Designing a minibinder against a Rhodobacterales short chain dehydrogenase

The surface that the binder covered belonged to a short chain dehydrogenase from Rhodobacterales, shown here as a sequence that may be one domain of the protein. It spanned helices, strands and loops, with both hydrophobic and charged side chains.

Target sequence: MRLQGKCAIVTGGGSGFGEGIAMRFAAEGARVMVADINAEAAARVAEACGGIAQPVDVSDGDSVTAMAGHALEALGQVDILVNNAGVTHLPAPMEEIGEADFDRVIAVNCKSVYLTARALVGHMKARGPARSSMWPPPPVSRRARGSAGTTPRRAG

The starting minibinder, 68 residues long: REEELDAGLEAEELEDPDGGEFIDIDPDPDVVPEDEADEELTIELILEMIDKALESSDPVILNIPPVR

Predicted starting complex, target first:
């Protein structure tokens, strides 16, 4: 399993490409937080992949902070953050888009990357100490000649 | 739901491969066969990038373009 012992957050994981990412990461041995503004979609995908559901509005700093706190409490670590939540199209031609709609698209697609980084990068960069609370890194590093994931089934 | 497919982005740009990867269509419908194949290949590429980054001890933050 390529992601054995890893913990991931996938925003927008309740549908589409994000769901595919969440399902594949879980199939590769990761524990996955399925984060989505649609709480029912997040719950459905999390149940299917054995992960954790997280309602989140990625354009809202308090919501993102709550997501990060829950991830650290429930998973103990965050090794992978996938910023997949996004608005894939404008609701009208550019010259007819109201500023509020445009600002929302920018907040979801761009500000969210900043907000999730602000909430999580400090932990992710210092993750060695934070990870030891859940389970230690696999004692065999990934370098057994291609074993960087060959069989890190040793959870410990 | 805040996402809208087809409405403007696809009409504005043809997922032009030469440099328009940010203007690619999003298959929101989820049943387009070739989109599913591209999705699997993209996820495999993502896994390879993650494997390399984790071996380098770098944090892994992936930013998926909102349009494809």
């Amino acid at each position: 399993m390529r992601l054995q012992g890893k913990c991931a957050i996938v925003t927008g994981g309740g549908s589409g490409f994000g769901e595919g990412i969440a399902m594949r990461f879980a199939a590769e041995g990761a524990r996955v937080m399925v984060a989505d503004i649609n709480a029912e979609a997040a719950a459905r995908v999390a149940e299917a992949c054995g992960g954790i559901a997280q309602p989140v509005d990625v354009s809202d700093g308090d919501s993102v902070t709550a997501m990060a706190g829950h991830a650290l409490e429930a998973l103990g670590q965050v090794d992978i953050l996938v910023n997949n939540a996004g608005v894939t199209h404008l609701p009208a031609p550019m010259e007819e888009i109201g500023e509020a709609d445009f600002d929302r698209v920018i907040a979801v697609n761009c500000k969210s990357v900043y907000l999730t980084a602000r909430a999580l990068v400090g932990h992710m960069k210092a993750r060695g100490p934070a990870r030891s609370s859940m389970w230690p890194p696999p004692p065999v590093s990934r370098r057994a000649r291609g074993s960087a994931g060959t069989t890190p089934r040793r959870a410990g | 739901r805040e996402e809208e497919l087809d409405a403007g982005l696809e009409a504005e740009e043809l997922e032009d491969p030469d440099g328009g990867e940010f203007i690619d269509i999003d298959p929101d419908p989820d049943v387009v066969p070739e989109d599913e194949a591209d999705e699997e290949l993209t996820i495999e590429l993502i896994l390879e990038m993650i494997d390399k980054a984790l071996e380098s001890s770098d944090p892994v933050i992936l930013n998926i373009p909102p349009v494809r």

All structures and outcomes here came from computational prediction, not from an assay. Each design was made by mutating the best binder so far, the incumbent, and was compared with it.

1. The first design carried L5M, E44D, L47N and E48D. The starting binder had no reliable placement, so the old residues had no assignable contacts. Affinity was expected to stay about the same, and the start remained the incumbent. Binder D44 formed a salt bridge with target R145, N47 hydrogen-bonded to target R24, and D48 lay against target W135, all without apparent benefit.

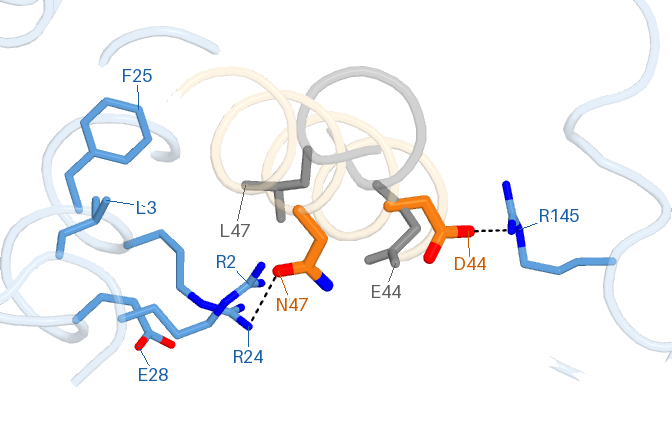
L47N and E44D near target R24 and R145, with old side chains gray, new ones orange and target residues blue. In every panel, a dashed line is a polar contact in that particular model; the text goes by what most predictions agree on, which may be fewer bonds.

2. E21D and V32I changed two loop residues of the same unplaced binder. The pair was expected to enhance affinity and became the incumbent. The binder now had a defined position, with D21 grazing target K125 and I32 grazing target F17, though such light contacts hardly explained the gain.

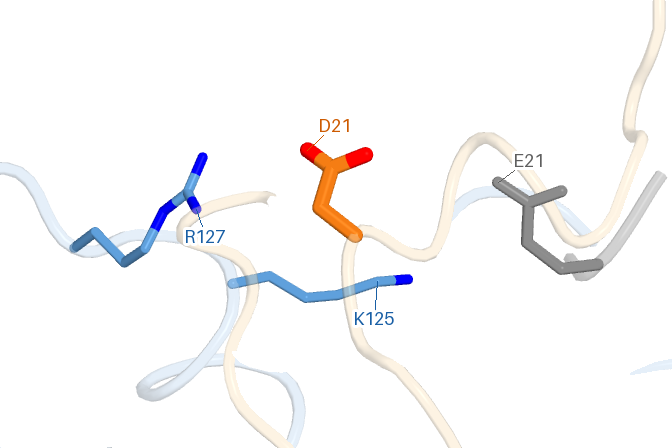
E21D near target K125 and R127, with the old binder laid onto the new pose.

3. P27Y replaced a loop proline that had no consistent contact with the target. It was expected to reduce affinity and was dropped. The binder could no longer be placed reliably, perhaps because the proline's rigid ring had helped shape the loop.

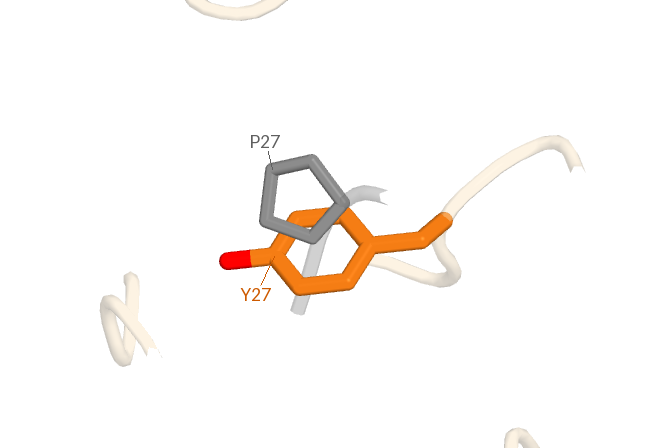
P27Y laid onto the earlier pose, with no target residue close enough to draw.

4. Next came D51N and L62N. Helix residue D51 had brushed target R2, while L62, in the binder's second strand, had paired its backbone with target L81 and N83 and rested on V82. A large reduction in affinity was expected, and the incumbent stayed. No dependable complex emerged. A polar side chain may have suited that hydrophobic strand poorly, though the lost charge at 51 could also have mattered.

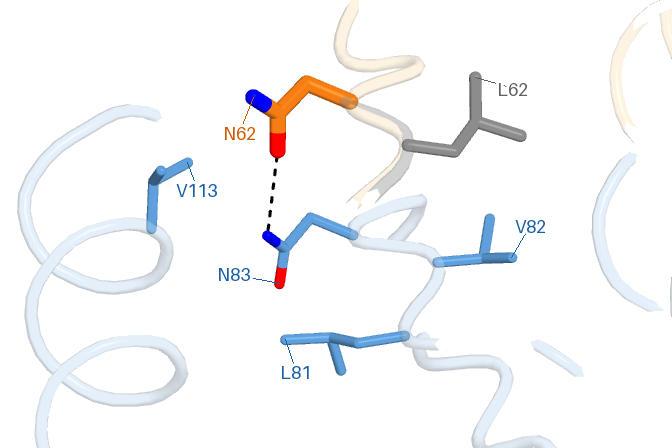
L62N beside target L81, V82 and N83.

5. This design combined E39I, E44R, P59D and N63T. In the helix, E39 had touched target F17, and E44 had formed salt bridges with target R2 and R24. In the strand, P59 had contacted target D79, M124 and R127, and N63 had hydrogen-bonded to target N83. The set was expected to reduce affinity and was discarded. Its placement was uncertain. Charge repulsion was a plausible cause, with arginine introduced near arginines and aspartate near aspartate.

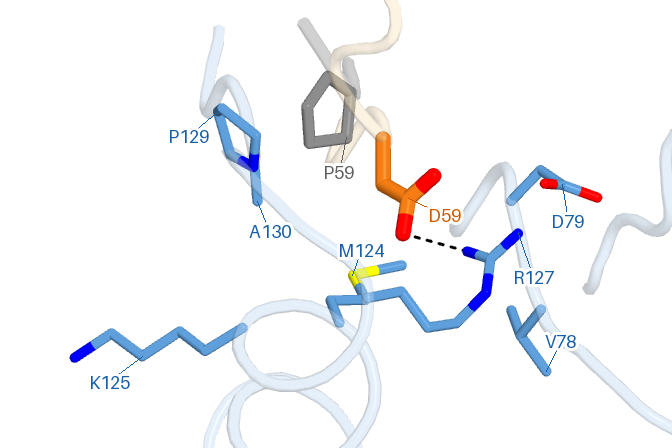
P59D near target D79, M124 and R127.

6. F22Y, P29F, E39A and L47V came together. F22, in the first strand, had rested on target V121, and loop residue P29 had no regular partner. E39 had touched target F17, and helix residue L47 had met target L3, R24, F25 and E28. Enhanced affinity was expected, and all four were carried forward. Y22 now also reached target K125, F29 and A39 lay against target F17, V47 met target R2, F25 and E28, and D51 settled against R2. More hydrophobic surroundings for F17 may have helped, but no mutation was isolated.

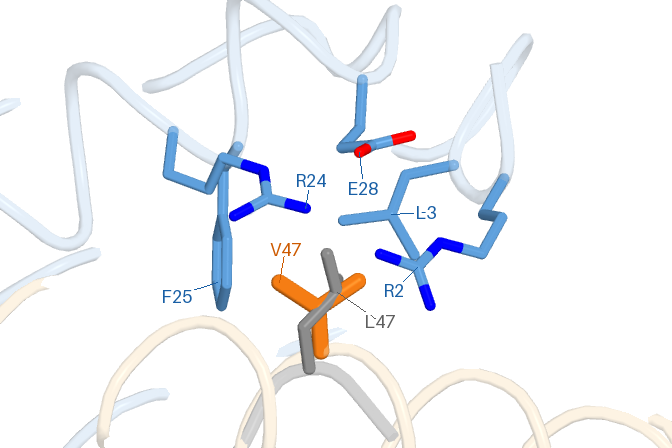
L47V among target R2, L3, R24, F25 and E28.

7. E2P and E15V altered loop residues with no lasting target contact, and T42L altered a helix residue lying on target F17. The three were expected to enhance affinity, giving a new incumbent. The binder shifted, and its E40 gained a salt bridge with target R24. P2 and V15 stayed free, while L42 kept the F17 contact, where leucine probably suited the aromatic ring better than polar threonine.

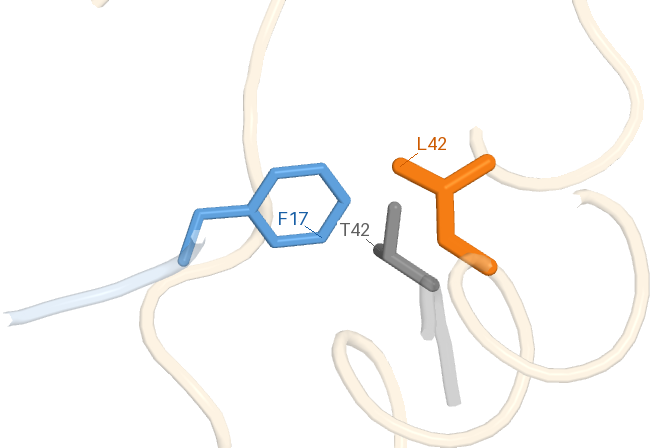
T42L beside target F17.

8. D21P, E40M and I64A followed. D21 had skimmed target K125, and E40 had paired with target R24. I64, just past the second strand, had contacted target F17, I21 and N84 and made a backbone hydrogen bond with N83. This design was expected to reduce affinity sharply and was set aside. It had no trustworthy placement. Removing both a salt bridge and a well-packed side chain offered a likely explanation.

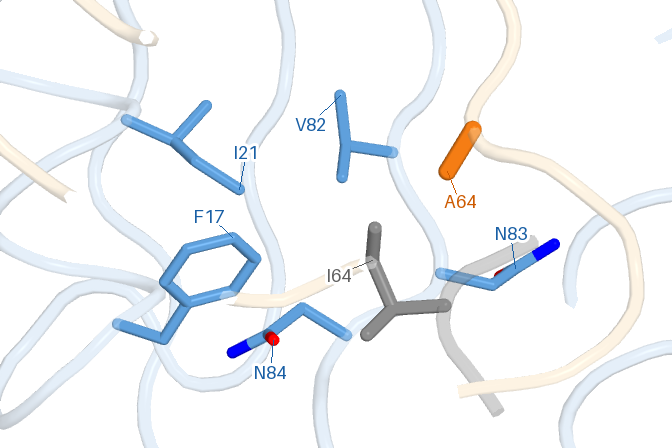
I64A laid onto the earlier pose, near target F17, I21 and N84.

9. This design carried V47I, I50L, V60T and V67T. V47 had touched target R2, F25 and E28, and its helix neighbor I50 had touched target F25 and I80. V60 had paired its backbone with target D79 and L81, and V67 had grazed target T88. Affinity was expected to fall steeply, so none was kept. The binder moved and I47 traded target E28 for R24, but the other three kept their partners. The contacts did not explain so large a loss.

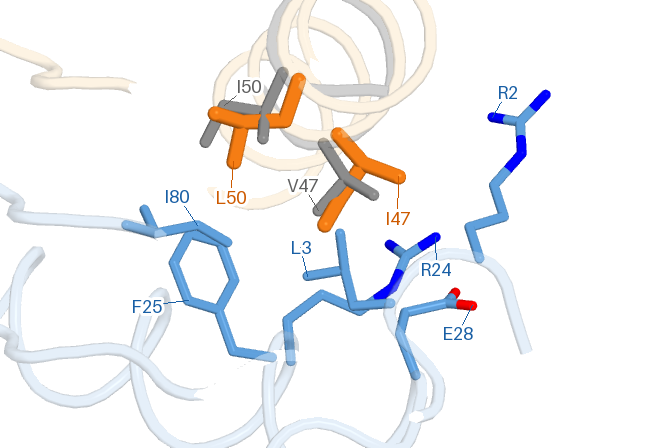
V47I and I50L near target R24, F25 and I80.

10. E12F, P33H and D58S all fell in loops, at residues without a stable target partner. They were expected to reduce affinity greatly, leaving the incumbent in place. The new residues found no partners either, but the binder shifted. N63 gained target V113, while Y22 lost target V121, I32 lost target F17, and E40 lost its bridge to target R24. The effect therefore seemed indirect.

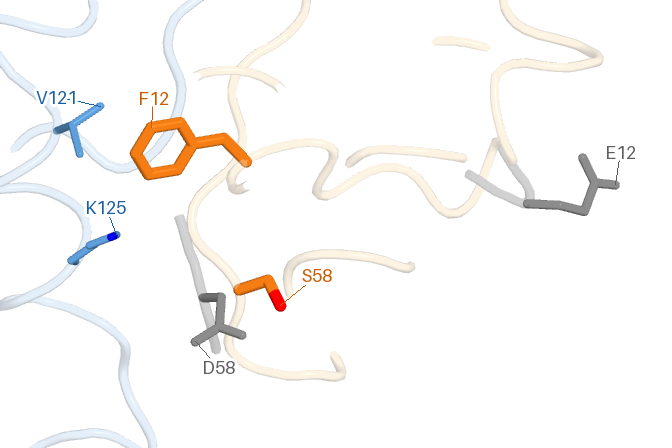
D58S and E12F, with target V121 and K125.

11. E44Y, V47K and S57H were tried together. E44 had bridged target R2 and R24, V47 had met target R2, F25 and E28, and loop residue S57 had been free. Much reduced affinity was expected, and the design was dropped. The binder had no clear position. Removing an acid and adding a lysine beside two arginines probably spoiled the charge match.

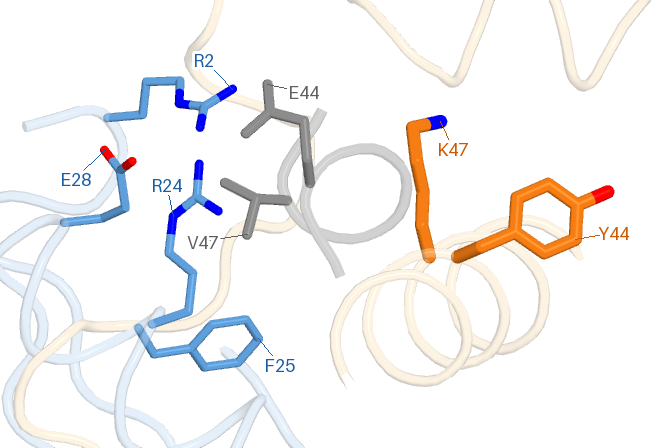
V47K and E44Y laid onto the earlier pose, near target R2, R24, F25 and E28.

12. I61L and L62D changed adjacent strand residues. I61 had rested on target L81 and M124, and L62 had touched target V82 while pairing with L81 and N83. The two were expected to reduce affinity substantially and were not kept. As with L62N, no reliable complex formed, suggesting that a polar group at 62 was costly, although I61L may have contributed.

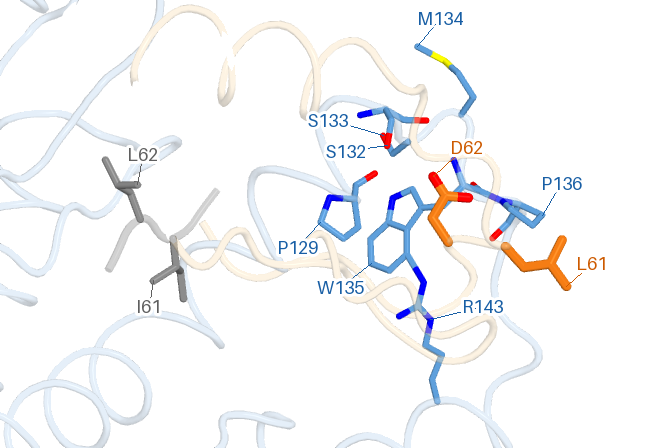
I61L and L62D laid onto the earlier pose, with target M134, W135 and P136.

13. Then came E44Q, I46V and L62W. E44 had held target R2 and R24, helix residue I46 had touched target F17, and L62 had lain along the target strand at V82. The expected effect was a large reduction in affinity, and the incumbent stood. Q44 touched target R24 without a salt bridge, and V46 lost contact. W62 kept the backbone pairing and also reached target F17 and I21, but the binder shifted, with E40 losing target R24 and I64 losing target I21. Tryptophan may have crowded the site just as the charge pairs were lost.

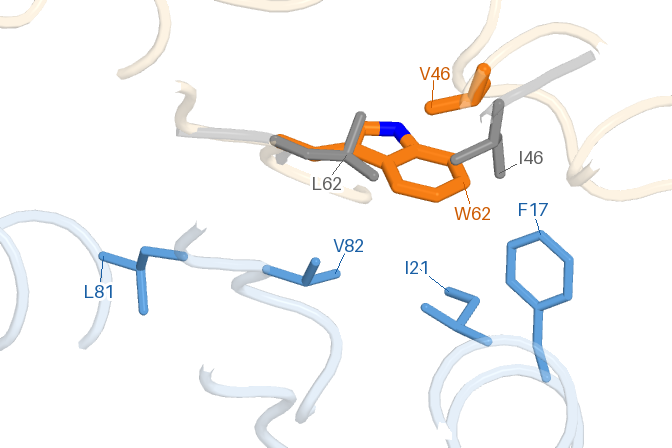
L62W and I46V near target F17, I21 and V82.

14. This design combined D24E, I43Y and E44S. Binder D24, in the first strand, had brushed target R154. Helix residue I43 had nestled among target F17, G20, I21 and R24, and E44 had bridged target R2 and R24. Affinity was expected to drop markedly, and all three were discarded. Placement was again uncertain. Tyrosine may have been too large for that snug spot, and serine could not replace the charge.

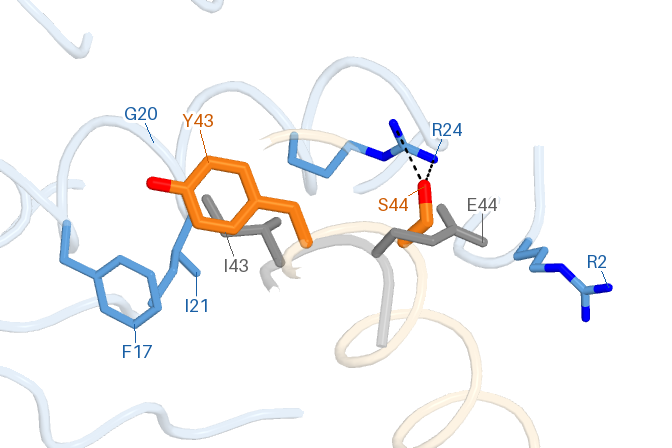
I43Y and E44S near target R2, F17, G20, I21 and R24.

15. R68P changed the binder's C-terminal residue, which had lain against target H89. On its own it was expected to enhance affinity, and it joined the incumbent. P68 only skimmed target T88, but the binder shifted so that A39 touched target F17 and the S57 backbone hydrogen-bonded to target R127. The benefit perhaps came from this repositioning or from a stiffer tail.

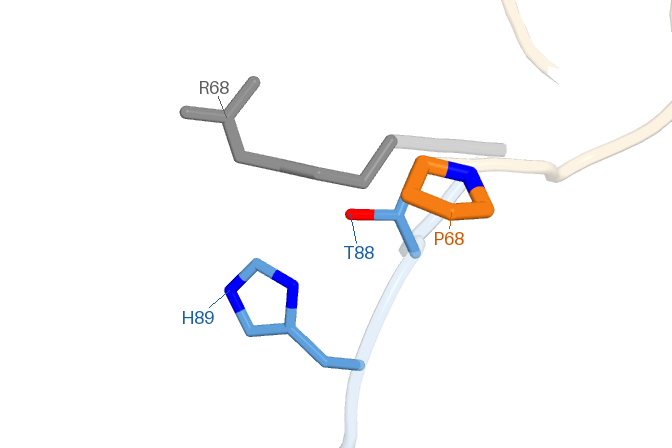
R68P beside target T88 and H89.

16. I23Q, D58S and V67Q came next. Strand residue I23 had no regular partner, while D58 and V67 had lightly touched target R127 and T88, respectively. Reduced affinity was expected, and the incumbent remained. Q23 and S58 made no lasting contact, and Q67 grazed target V87. As the binder moved, Y22 gained target M124 and I64 packed against target N83, but S57 lost its bond to target R127, which may have outweighed those gains.

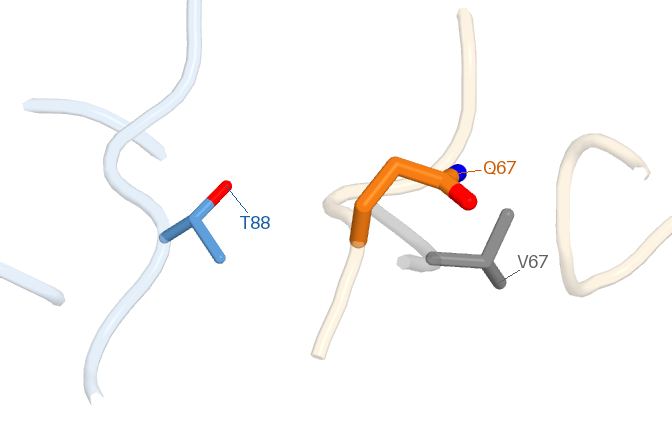
V67Q near target T88.

17. E3I replaced a free loop residue, and L42Q replaced the leucine on target F17. Together they were expected to reduce affinity severely and were dropped. I3 stayed free and Q42 still met F17, while a shift brought binder F29 and P33 onto that ring and took I32 off it. Like the earlier threonine, glutamine was probably a poorer partner for F17 than leucine.

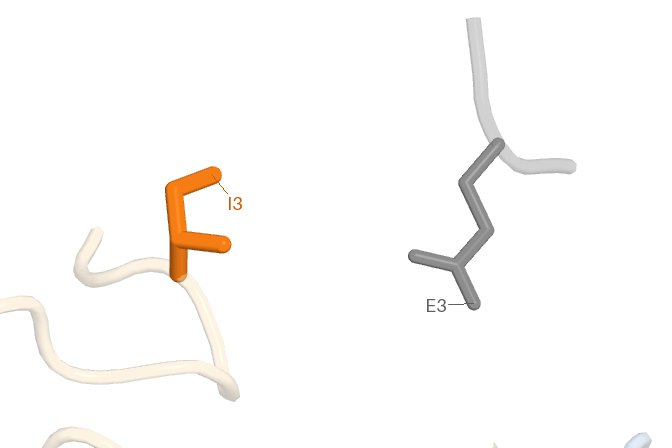
E3I with the old binder laid onto the new pose and no target residue close enough to draw.

18. D58S was paired with P59G. D58 had grazed target R127, and P59 had rested on target D79, M124 and R127. This design was expected to enhance affinity and became the incumbent. S58 hydrogen-bonded to the backbone of target M124, bonded to R127 through its own backbone, and packed against R127. G59 only brushed target D79 and M124. In the shifted pose, Y22, I61 and I64 gained target M124, A117 and V82, respectively, while S57 lost R127 and L62 lost V82. D58S had made no such bonds in designs 10 and 16, so glycine's flexibility may have let the serine reach its partners.

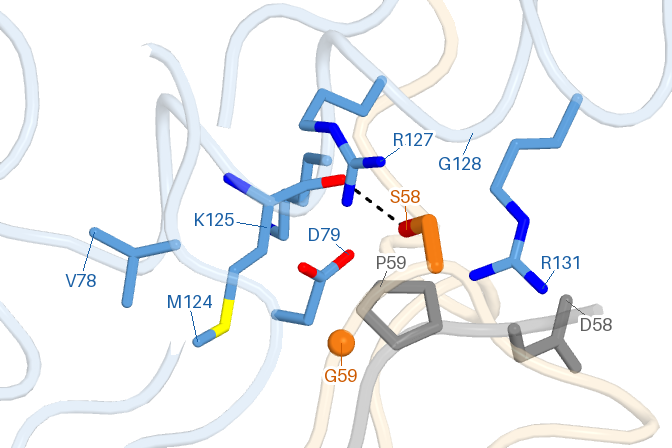
D58S and P59G near target D79, M124 and R127.

Design 18 was the best overall, with a confidently predicted interface and far higher expected affinity than the start. It carried E2P, E15V, E21D, F22Y, P29F, V32I, E39A, T42L, L47V, D58S, P59G and R68P.

Final sequence: RPEELDAGLEAEELVDPDGGDYIDIDPDFDVIPEDEADAELLIELIVEMIDKALESSSGVILNIPPVP

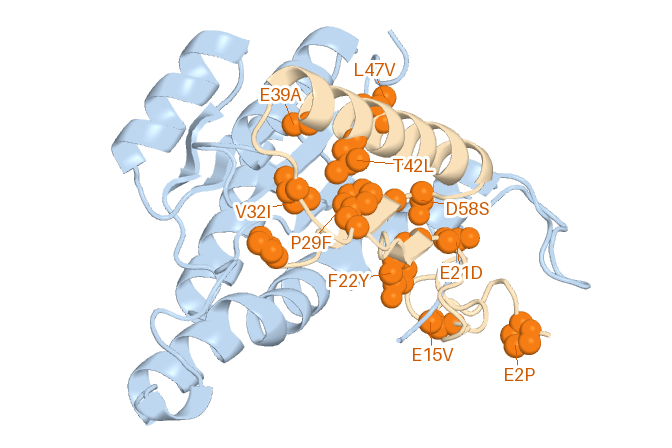
The final complex, with the target pale blue, the binder pale orange and side chains that differ from the start as orange spheres.

The predictions favored a binder that laid a helix over the target's hydrophobic patch and paired a strand with its backbone. On the helix, binder A39, L42, I43 and I46 gathered around target F17, with I43 and I46 also covering I21, while V47 and I50 covered target F25. Aliphatic side chains suited these positions. Beside them, glutamate at binder 44 matched target R2 and R24, and no design that replaced it improved on its incumbent.

Binder V60, L62 and I64 paired with the backbone of target D79, L81 and N83. Hydrophobic I61 and I64 added packing, and N63 added a hydrogen bond. Near target M124, the predictions favored an aromatic residue at binder 22 and serine at 58 when glycine followed it.

They disfavored designs with positive charge facing the two arginines, polar residues at 42 or 62, large aromatics at 43 or 62, or a shortened side chain at 64. Most of those mutations came in groups, so their individual effects remained inferences. Even loop residues without target contacts called for care, since changing them could disturb the whole predicted complex.